# Nanobody substitutions against a Streptomyces SUKH-4 family immunity protein

Target, a SUKH-4 family immunity protein from Streptomyces: MEDEKLQLIELSNVDGWVSGLEGVLFVPGDPVFNVYQPVESVETIAIGSRRMIRFGRTGVFGALLVDLGSENVVQQIQGNPEVSLVNTSISAFNSCLEVLLDRLPLDELEDEDEEDERSGRVAREIESALKEIDPQAYTDDSFWCEVRWSVATGDFTS

Starting nanobody, numbered sequentially along the chain: DVQLVESGGGLVQPGGSLRLSCAASGRIRRIAAIGWFRQAPGKEREFVVAISYRGKTYDAVSLEGRFTISRDNAKNTVYLQINSLRPEDTAVYYCASARGGFFFDVNSELEYSYWGQGTLVTVSS

A model of the two together, with the target as the first chain:
Amino acid sequence: MEDEKLQLIELSNVDGWVSGLEGVLFVPGDPVFNVYQPVESVETIAIGSRRMIRFGRTGVFGALLVDLGSENVVQQIQGNPEVSLVNTSISAFNSCLEVLLDRLPLDELEDEDEEDERSGRVAREIESALKEIDPQAYTDDSFWCEVRWSVATGDFTS
Amino acid sequence: DVQLVESGGGLVQPGGSLRLSCAASGRIRRIAAIGWFRQAPGKEREFVVAISYRGKTYDAVSLEGRFTISRDNAKNTVYLQINSLRPEDTAVYYCASARGGFFFDVNSELEYSYWGQGTLVTVSS
């Protein structure tokens, strides 16, 4: 929120494809943040009849992409030909990442009950912010819903 | 961190029903899902059903809906109702808990960190 500037990964010229796309936030490859790891080199790929830019990895098996036609941010899980919505725009994706960066990781506490209760509370705060940013993208089976529940179960405490 | 204790196994006749219980204790707020697996003699352990922290259920397709999972949060206990029992259901049934992890594979036993001791179900004619 302050004056700190976060770096962007440029998407305006990828594999000779020139676009007006906004850049996606650069987040260091920190193991605590399995939500998004930038790729070393962004590339265009085809998924069915759609052209996309692959810019990141998510979890163990997922790729993060921008659909050049719709400008949606989507994920594709290894072995699944289908993509699913992450955010309705790069701007929304960047804003959702900032919600996480502002609140995570959580420090370990000596009292396990207090630590677990805090994880639940922080997860609810994150959920509220994500729904405000991009309500169409936040559904019960969505990417960000899975992130919210991972926070609640302590995945981001270290 | 998490302890799981199965109960309810036994000898049943084909066509019968059985309810297995999995009682969880310890650091239960870290449980993202509880799953049931089974291992028949001479076979690999296989996924049966699971229930997530959110209450979503996951079934192995081959079991044709004969296995129903439910949860009693007040008792920290998950139940597996097995109906229309067949001889091929004979196995040691294990409950297991997963901490989760972003996009975990509920069908893979590698996702489950804590396991119960197992309870034997024998279906004999």

Every structure and outcome here is computed by a prediction model, and none comes from a bench measurement.

## Arg27 to Gln, Arg29 to Gly, Arg99 to Asn

The predicted effect on the binder's hold is a looser grip. Positive charge is removed from CDR1 and CDR3, but the model cannot confidently place either this mutant or its parent, the starting nanobody, so no contacts explain the drop.

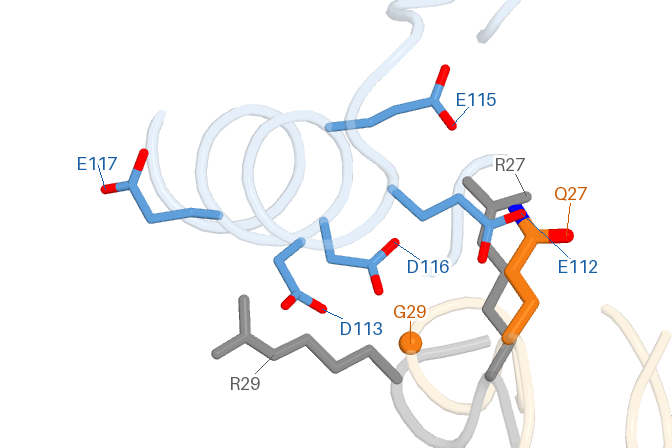
Arg27 to Gln and Arg29 to Gly with target Glu112, Asp113 and Asp116, old side chains in gray, new in orange and target residues in blue. Only one of the repeated predictions is pictured each time, with dashes for its possible hydrogen bonds; the description keeps to bonds found in a majority of the models.

## Arg54 to Lys, Gly101 to Glu, Phe102 to Tyr

From what the model says, these substitutions likely diminish binding. CDR2 keeps its charge while CDR3 gains an acid and a hydroxyl, and the pose stays uncertain.

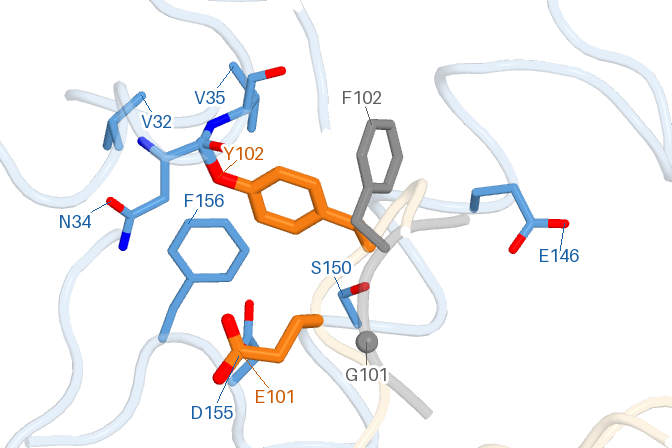
Phe102 to Tyr and Gly101 to Glu with target Asn34, Glu146 and Asp155.

## Arg30 to Phe, Tyr53 to His, Gly100 to Phe

This mutant shows reduced predicted binding. New aromatic rings in all three CDRs produce no dependable interface.

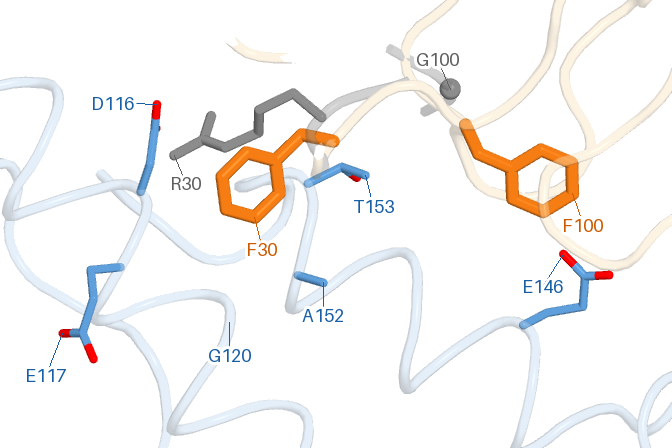
Arg30 to Phe and Gly100 to Phe, superposed, with target Asp116, Glu146 and Thr153.

## Arg27 to Ser, Ala32 to Leu, Gly101 to Glu

Let's talk about this CDR1 and CDR3 combination: it is predicted to hurt binding. The binder becomes more negative, which may be unhelpful against an acidic target, though there is no reliable pose to check.

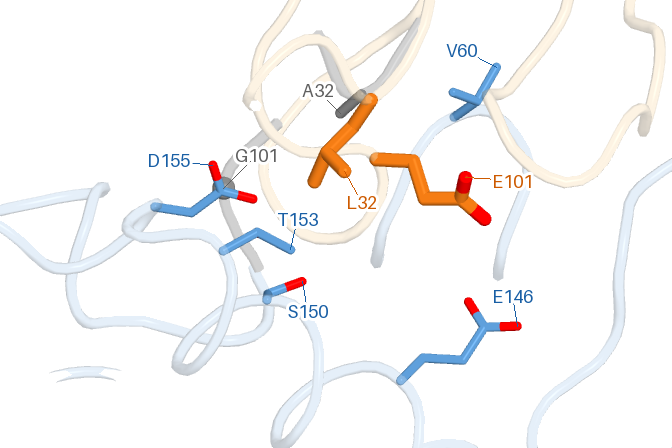
Gly101 to Glu and Ala32 to Leu, superposed, with target Glu146, Ser150 and Thr153.

## Arg27 to Lys, Arg30 to Phe, Ile31 to Arg

Think of this set as a predicted downgrade. It rearranges CDR1's positive charges without settling the binder anywhere.

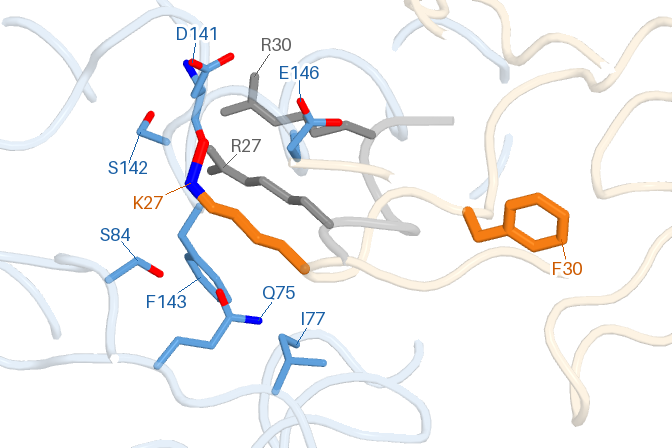
Arg27 to Lys and Arg30 to Phe, superposed, with target Gln75, Asp141 and Glu146.

## Asn107 to Tyr

With Asn107 to Tyr, the modelled hold is neither appreciably tighter nor looser. The larger CDR3 side chain leaves the pose unresolved, and the parent stays.

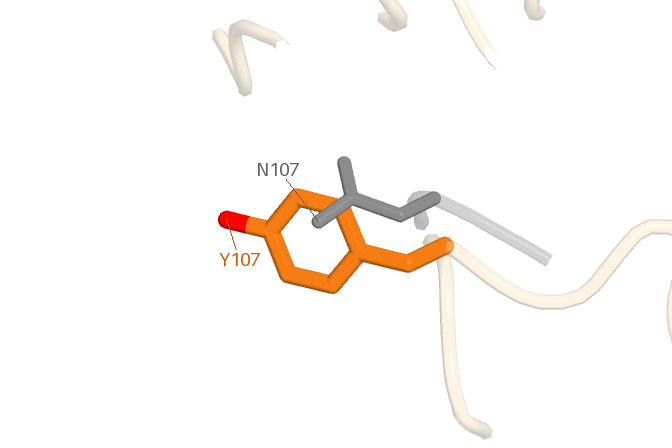
Asn107 to Tyr, with no target residue near enough to draw.

## Gly101 to Ala, Phe102 to Leu, Phe103 to Leu

According to the model, these likely weaken binding. This CDR3 stretch loses two rings but stays hydrophobic, and still finds no convincing site.

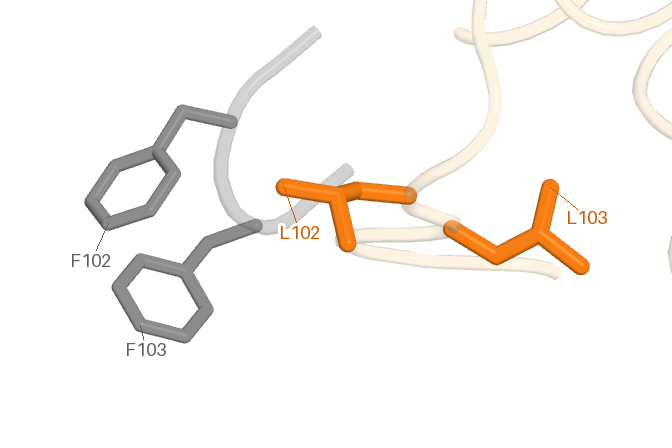
Phe102 to Leu and Phe103 to Leu, superposed, with no target residue in drawing range.

## Arg30 to Gly, Ala32 to Ile, Arg54 to Ala

The mutant shows poorer computed binding. CDR1 and CDR2 each give up an arginine, but without a trustworthy pose the cause is unclear.

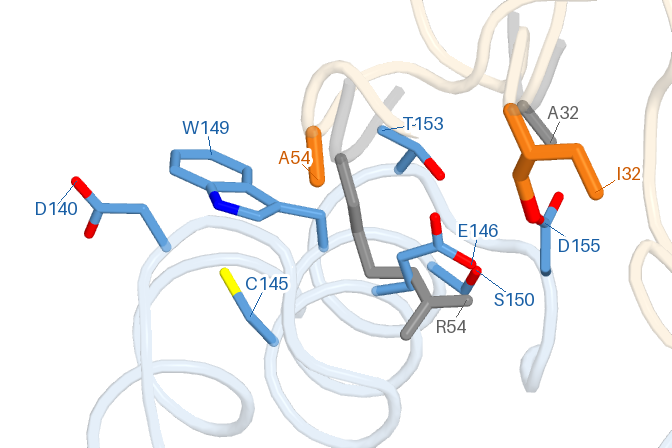
Arg54 to Ala and Ala32 to Ile, superposed, with target Glu146, Trp149 and Thr153.

## Arg27 to Tyr, Gly100 to Asp, Phe102 to Gly

Next comes this trio, which is expected to hurt binding. CDR1 loses a positive charge and CDR3 gains a negative one. The placement remains too uncertain to interpret.

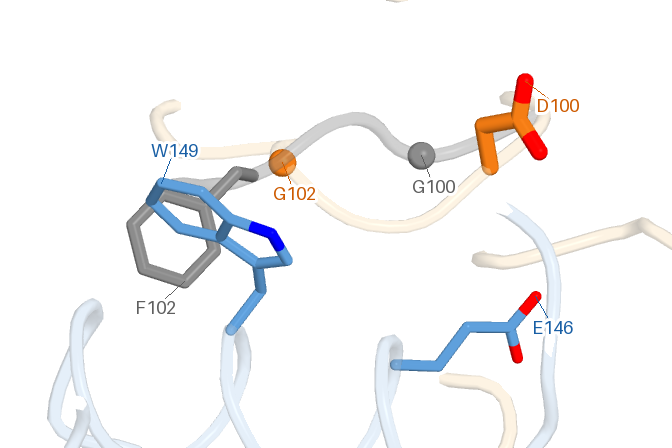
Phe102 to Gly and Gly100 to Asp, superposed, with target Glu146 and Trp149.

## Tyr53 to Arg, Arg54 to Pro, Phe102 to Asn

Think of these as a large predicted upgrade. A confident pose appears, with CDR2 against a target helix: Arg53 lies on the target's Trp149, and Pro54 nestles against its Cys145, Glu146 and Trp149. In CDR3, Asn102 touches and hydrogen bonds to target Glu146.

Arginine and proline both suit an aromatic face, and asparagine's amide can donate to a carboxylate. This mutant alone cannot divide the credit. It becomes the parent.

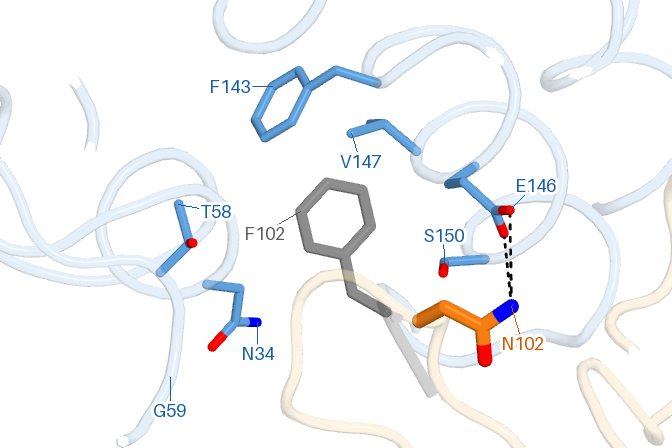
Phe102 to Asn with target Phe143, Glu146 and Ser150.

## Ala32 to Val

Ala32 to Val loosens the predicted hold. In CDR1, alanine only grazes target Thr153, whereas valine rests against target Trp149. Binder Pro54 picks up target Asp140, but binder Asn102 loses its packing on target Glu146. The branched side chain may be nudging neighbouring loops out of place. The parent stays.

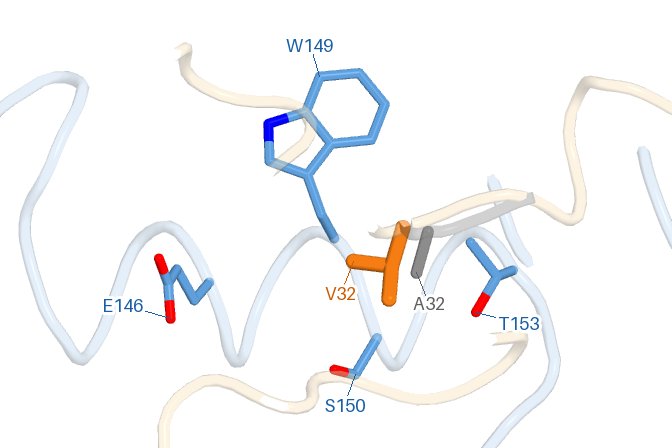
Ala32 to Val with target Trp149, Ser150 and Thr153.

## Arg29 to Leu, Asp105 to Gln, Asn107 to Arg

From what the model says, these likely diminish binding sharply. In CDR1, Arg29 lay against target Asp116 and hydrogen bonded to its backbone, while leucine finds no lasting partner. In CDR3, Asp105 and Asn107 sat on target Val60 and Phe61 respectively, and their replacements only brush the surface.

The pose shifts, breaking the salt bridge from binder Arg27 to target Asp113 and the hydrogen bond from binder Ser52 to target Glu146. New contacts, such as binder Leu110 on target Phe61, apparently cannot compensate. The parent stays.

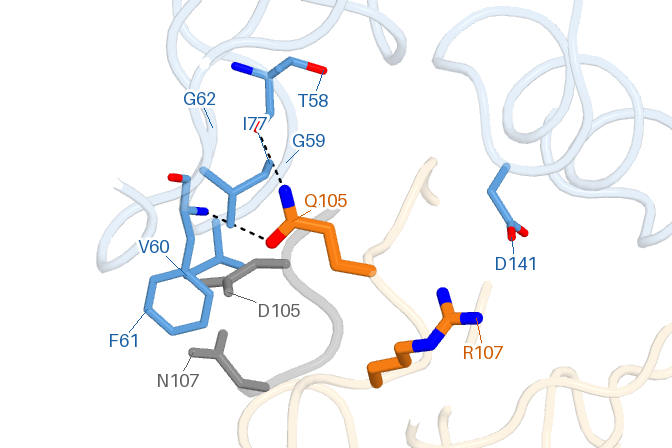
Asp105 to Gln and Asn107 to Arg with target Val60, Phe61 and Asp141.

## Asn102 to Phe

The Asn102 to Phe mutant shows greatly reduced predicted binding. Restoring the original CDR3 residue removes the amide that bonded to target Glu146, and the confident pose disappears. This isolates position 102 as important to the earlier gain, probably because a small polar group fits where a bulky ring does not. Asn102 is kept.

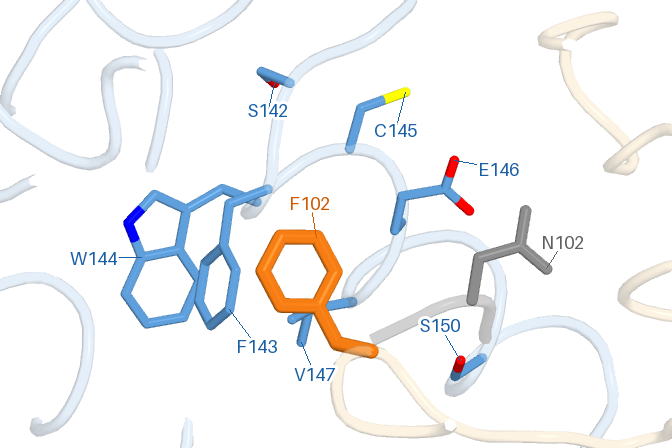
Asn102 to Phe, superposed, with target Phe143, Glu146 and Val147.

## Phe103 to Pro

Let's talk about Phe103 to Pro: it is predicted to help binding. The CDR3 phenylalanine touched target Asn34, Val35, Phe143, Glu146 and Val147, and proline keeps only the valines. Binder Asn102 trades packing on target Glu146 for Gly59, binder Phe104 reaches target Gln75, and binder Gly101 switches its backbone hydrogen bond from target Ser150 to Asp155.

Proline restricts the backbone, so a better loop shape may outweigh the lost surface. This is the new parent.

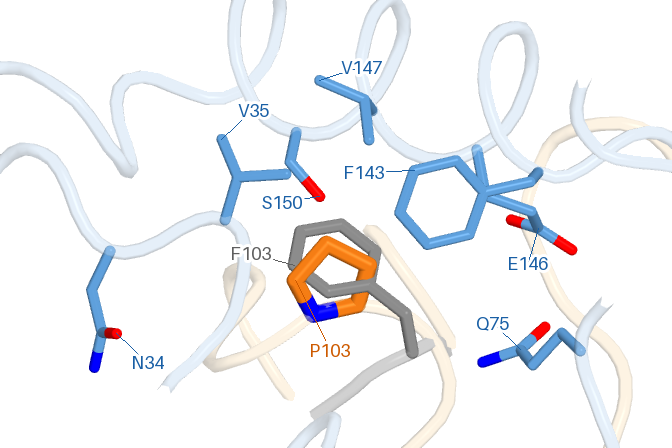
Phe103 to Pro with target Val35, Phe143 and Val147.

## Arg53 to Ile, Pro54 to Leu, Pro103 to Gly

Think of this set as a large predicted downgrade. In CDR2, Ile53 and Leu54 touch the same target residues as their predecessors, but in CDR3, Gly103 leaves target Val35 and Val147 and merely skims Thr58 and Gly59. Binder Lys56 gains a salt bridge to target Glu146, while binder Ser52 loses its bond there and binder Arg30 loses its bridge to target Glu112.

Removing two prolines may slacken both loops, though no single substitution can be blamed. The parent stays.

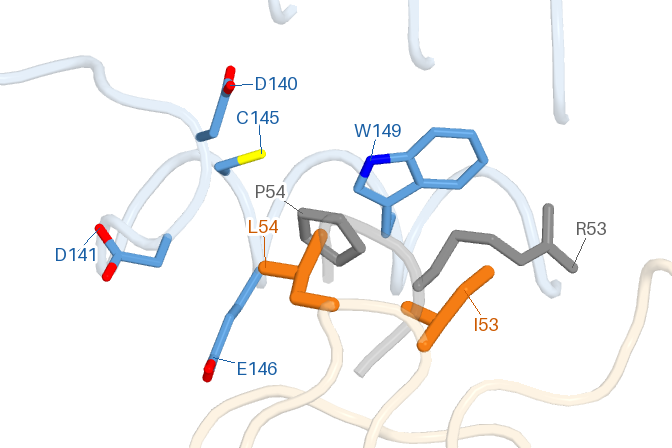
Pro54 to Leu and Arg53 to Ile with target Cys145, Glu146 and Trp149.

## Arg29 to Ser, Ala32 to Gly, Lys56 to Arg

The predicted effect here is a tighter hold. CDR1 positions 29 and 32 barely reach the target before or after. In CDR2, Lys56 simply leaned on target Asp141, whereas Arg56 hydrogen bonds to the target's Gln75, Ser84 and Asp141 backbone and lies against its Ile77 and Glu146. Binder Tyr58 gains packing on target Phe61 but loses a hydrogen bond to Glu146, and binder Arg30 loses its bridge to target Glu112.

Arginine's broad guanidinium can serve several acceptors, making it a plausible but untested cause of the gain. All three substitutions carry forward.

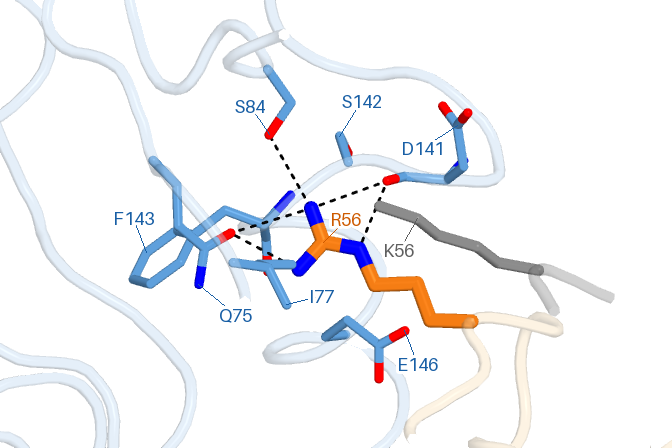
Lys56 to Arg with target Gln75, Ile77, Ser84 and Asp141.

## Ser52 to Asn, Gly100 to Ser, Asn107 to Tyr

The model says these likely weaken binding severely. In the parent, CDR2 Ser52 hydrogen bonds to target Glu146, the CDR3 Gly100 backbone bonds to target Asp155, and Asn107 rests on target Phe61. The mutant has no credible pose.

Each replacement is larger, so crowding is possible. Tyr107 looked neutral earlier, but that parent had no defined interface to disturb. The parent stays.

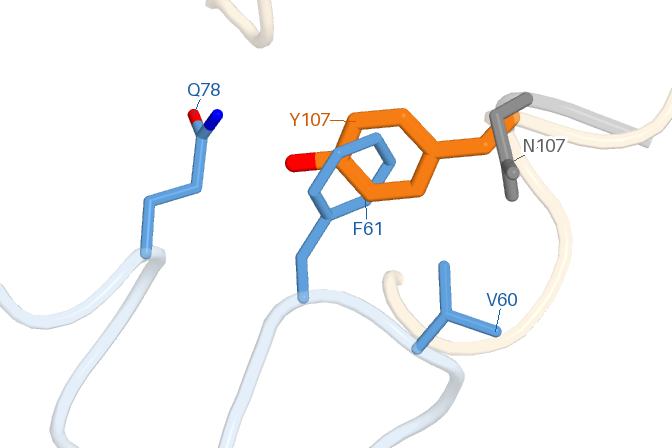
Asn107 to Tyr, superposed, with target Val60, Phe61 and Gln78.

## Gly100 to Ser, Gly101 to Ala, Ser113 to Asp

This CDR3 mutant shows reduced predicted binding. Ser100 bonds to target Ser150 and touches Asp155, replacing glycine's backbone bond to Asp155. Position 101 remains marginal, and position 113 makes no steady contact either way.

Binder Arg30 and Arg56 gain salt bridges, but binder Pro103 comes off target Ser150 and binder Phe104 off target Thr58 and Phe143. The glycines may allow a turn that seats this packing. The parent stays.

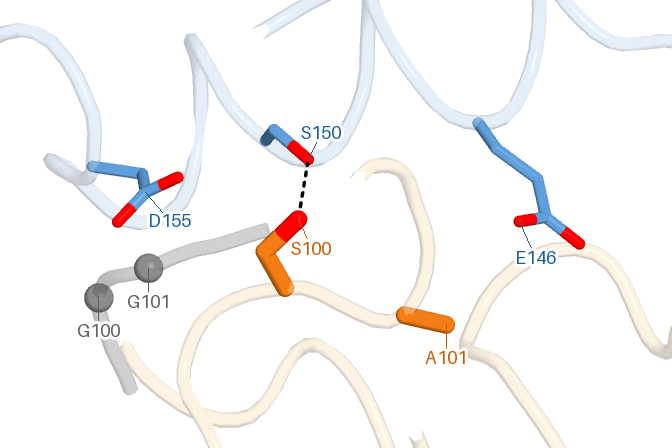
Gly100 to Ser and Gly101 to Ala, superposed, with target Glu146, Ser150 and Asp155.

## The final design and what the target wants

The best design carries Arg29 to Ser, Ala32 to Gly, Tyr53 to Arg, Arg54 to Pro, Lys56 to Arg, Phe102 to Asn and Phe103 to Pro. It has a confident modelled interface and is predicted to bind far better than the start.

Final sequence: DVQLVESGGGLVQPGGSLRLSCAASGRISRIGAIGWFRQAPGKEREFVVAISRPGRTYDAVSLEGRFTISRDNAKNTVYLQINSLRPEDTAVYYCASARGGNPFDVNSELEYSYWGQGTLVTVSS

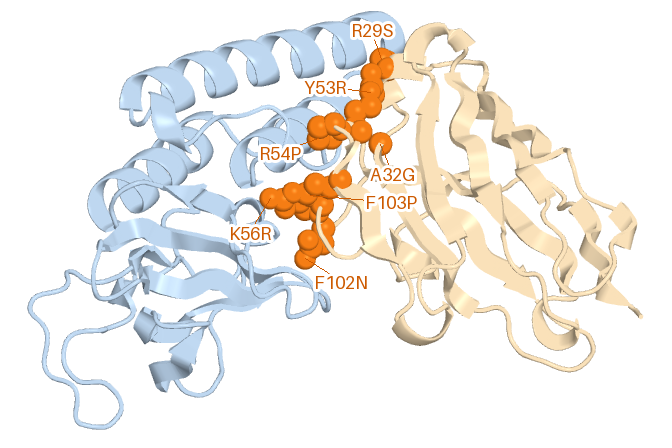
The final complex, with target in pale blue, binder in pale orange and substituted side chains as orange spheres.

The predictions favor positive charge facing the target's Glu112, Asp113, Glu115 and Asp116, supplied by binder Arg27, Arg30 and Arg99. In CDR2, they favor Arg53 and Pro54 against target Trp149, a small hydrogen bond donor at 52 for target Glu146, and arginine at 56 reaching target Gln75 and Ser84. Most of these preferences rest on modelled contacts and grouped substitutions.

Single substitutions support asparagine over phenylalanine at binder position 102 and proline over phenylalanine at 103, although Asn102 shows no firm contact in the final model. Beside them, binder Phe104 supplies an aromatic ring against target Val35, Phe143 and Val147. Binder Phe47, Tyr58, Val106 and Asn107 cover target Phe61, and binder Asp105 bonds to the target's Val60 backbone.

The predictions argue against added bulk at binder position 32 and, less directly, against replacing the glycines at 100 and 101 or the prolines at 54 and 103. They also discourage trading CDR3 packing for extra salt bridges.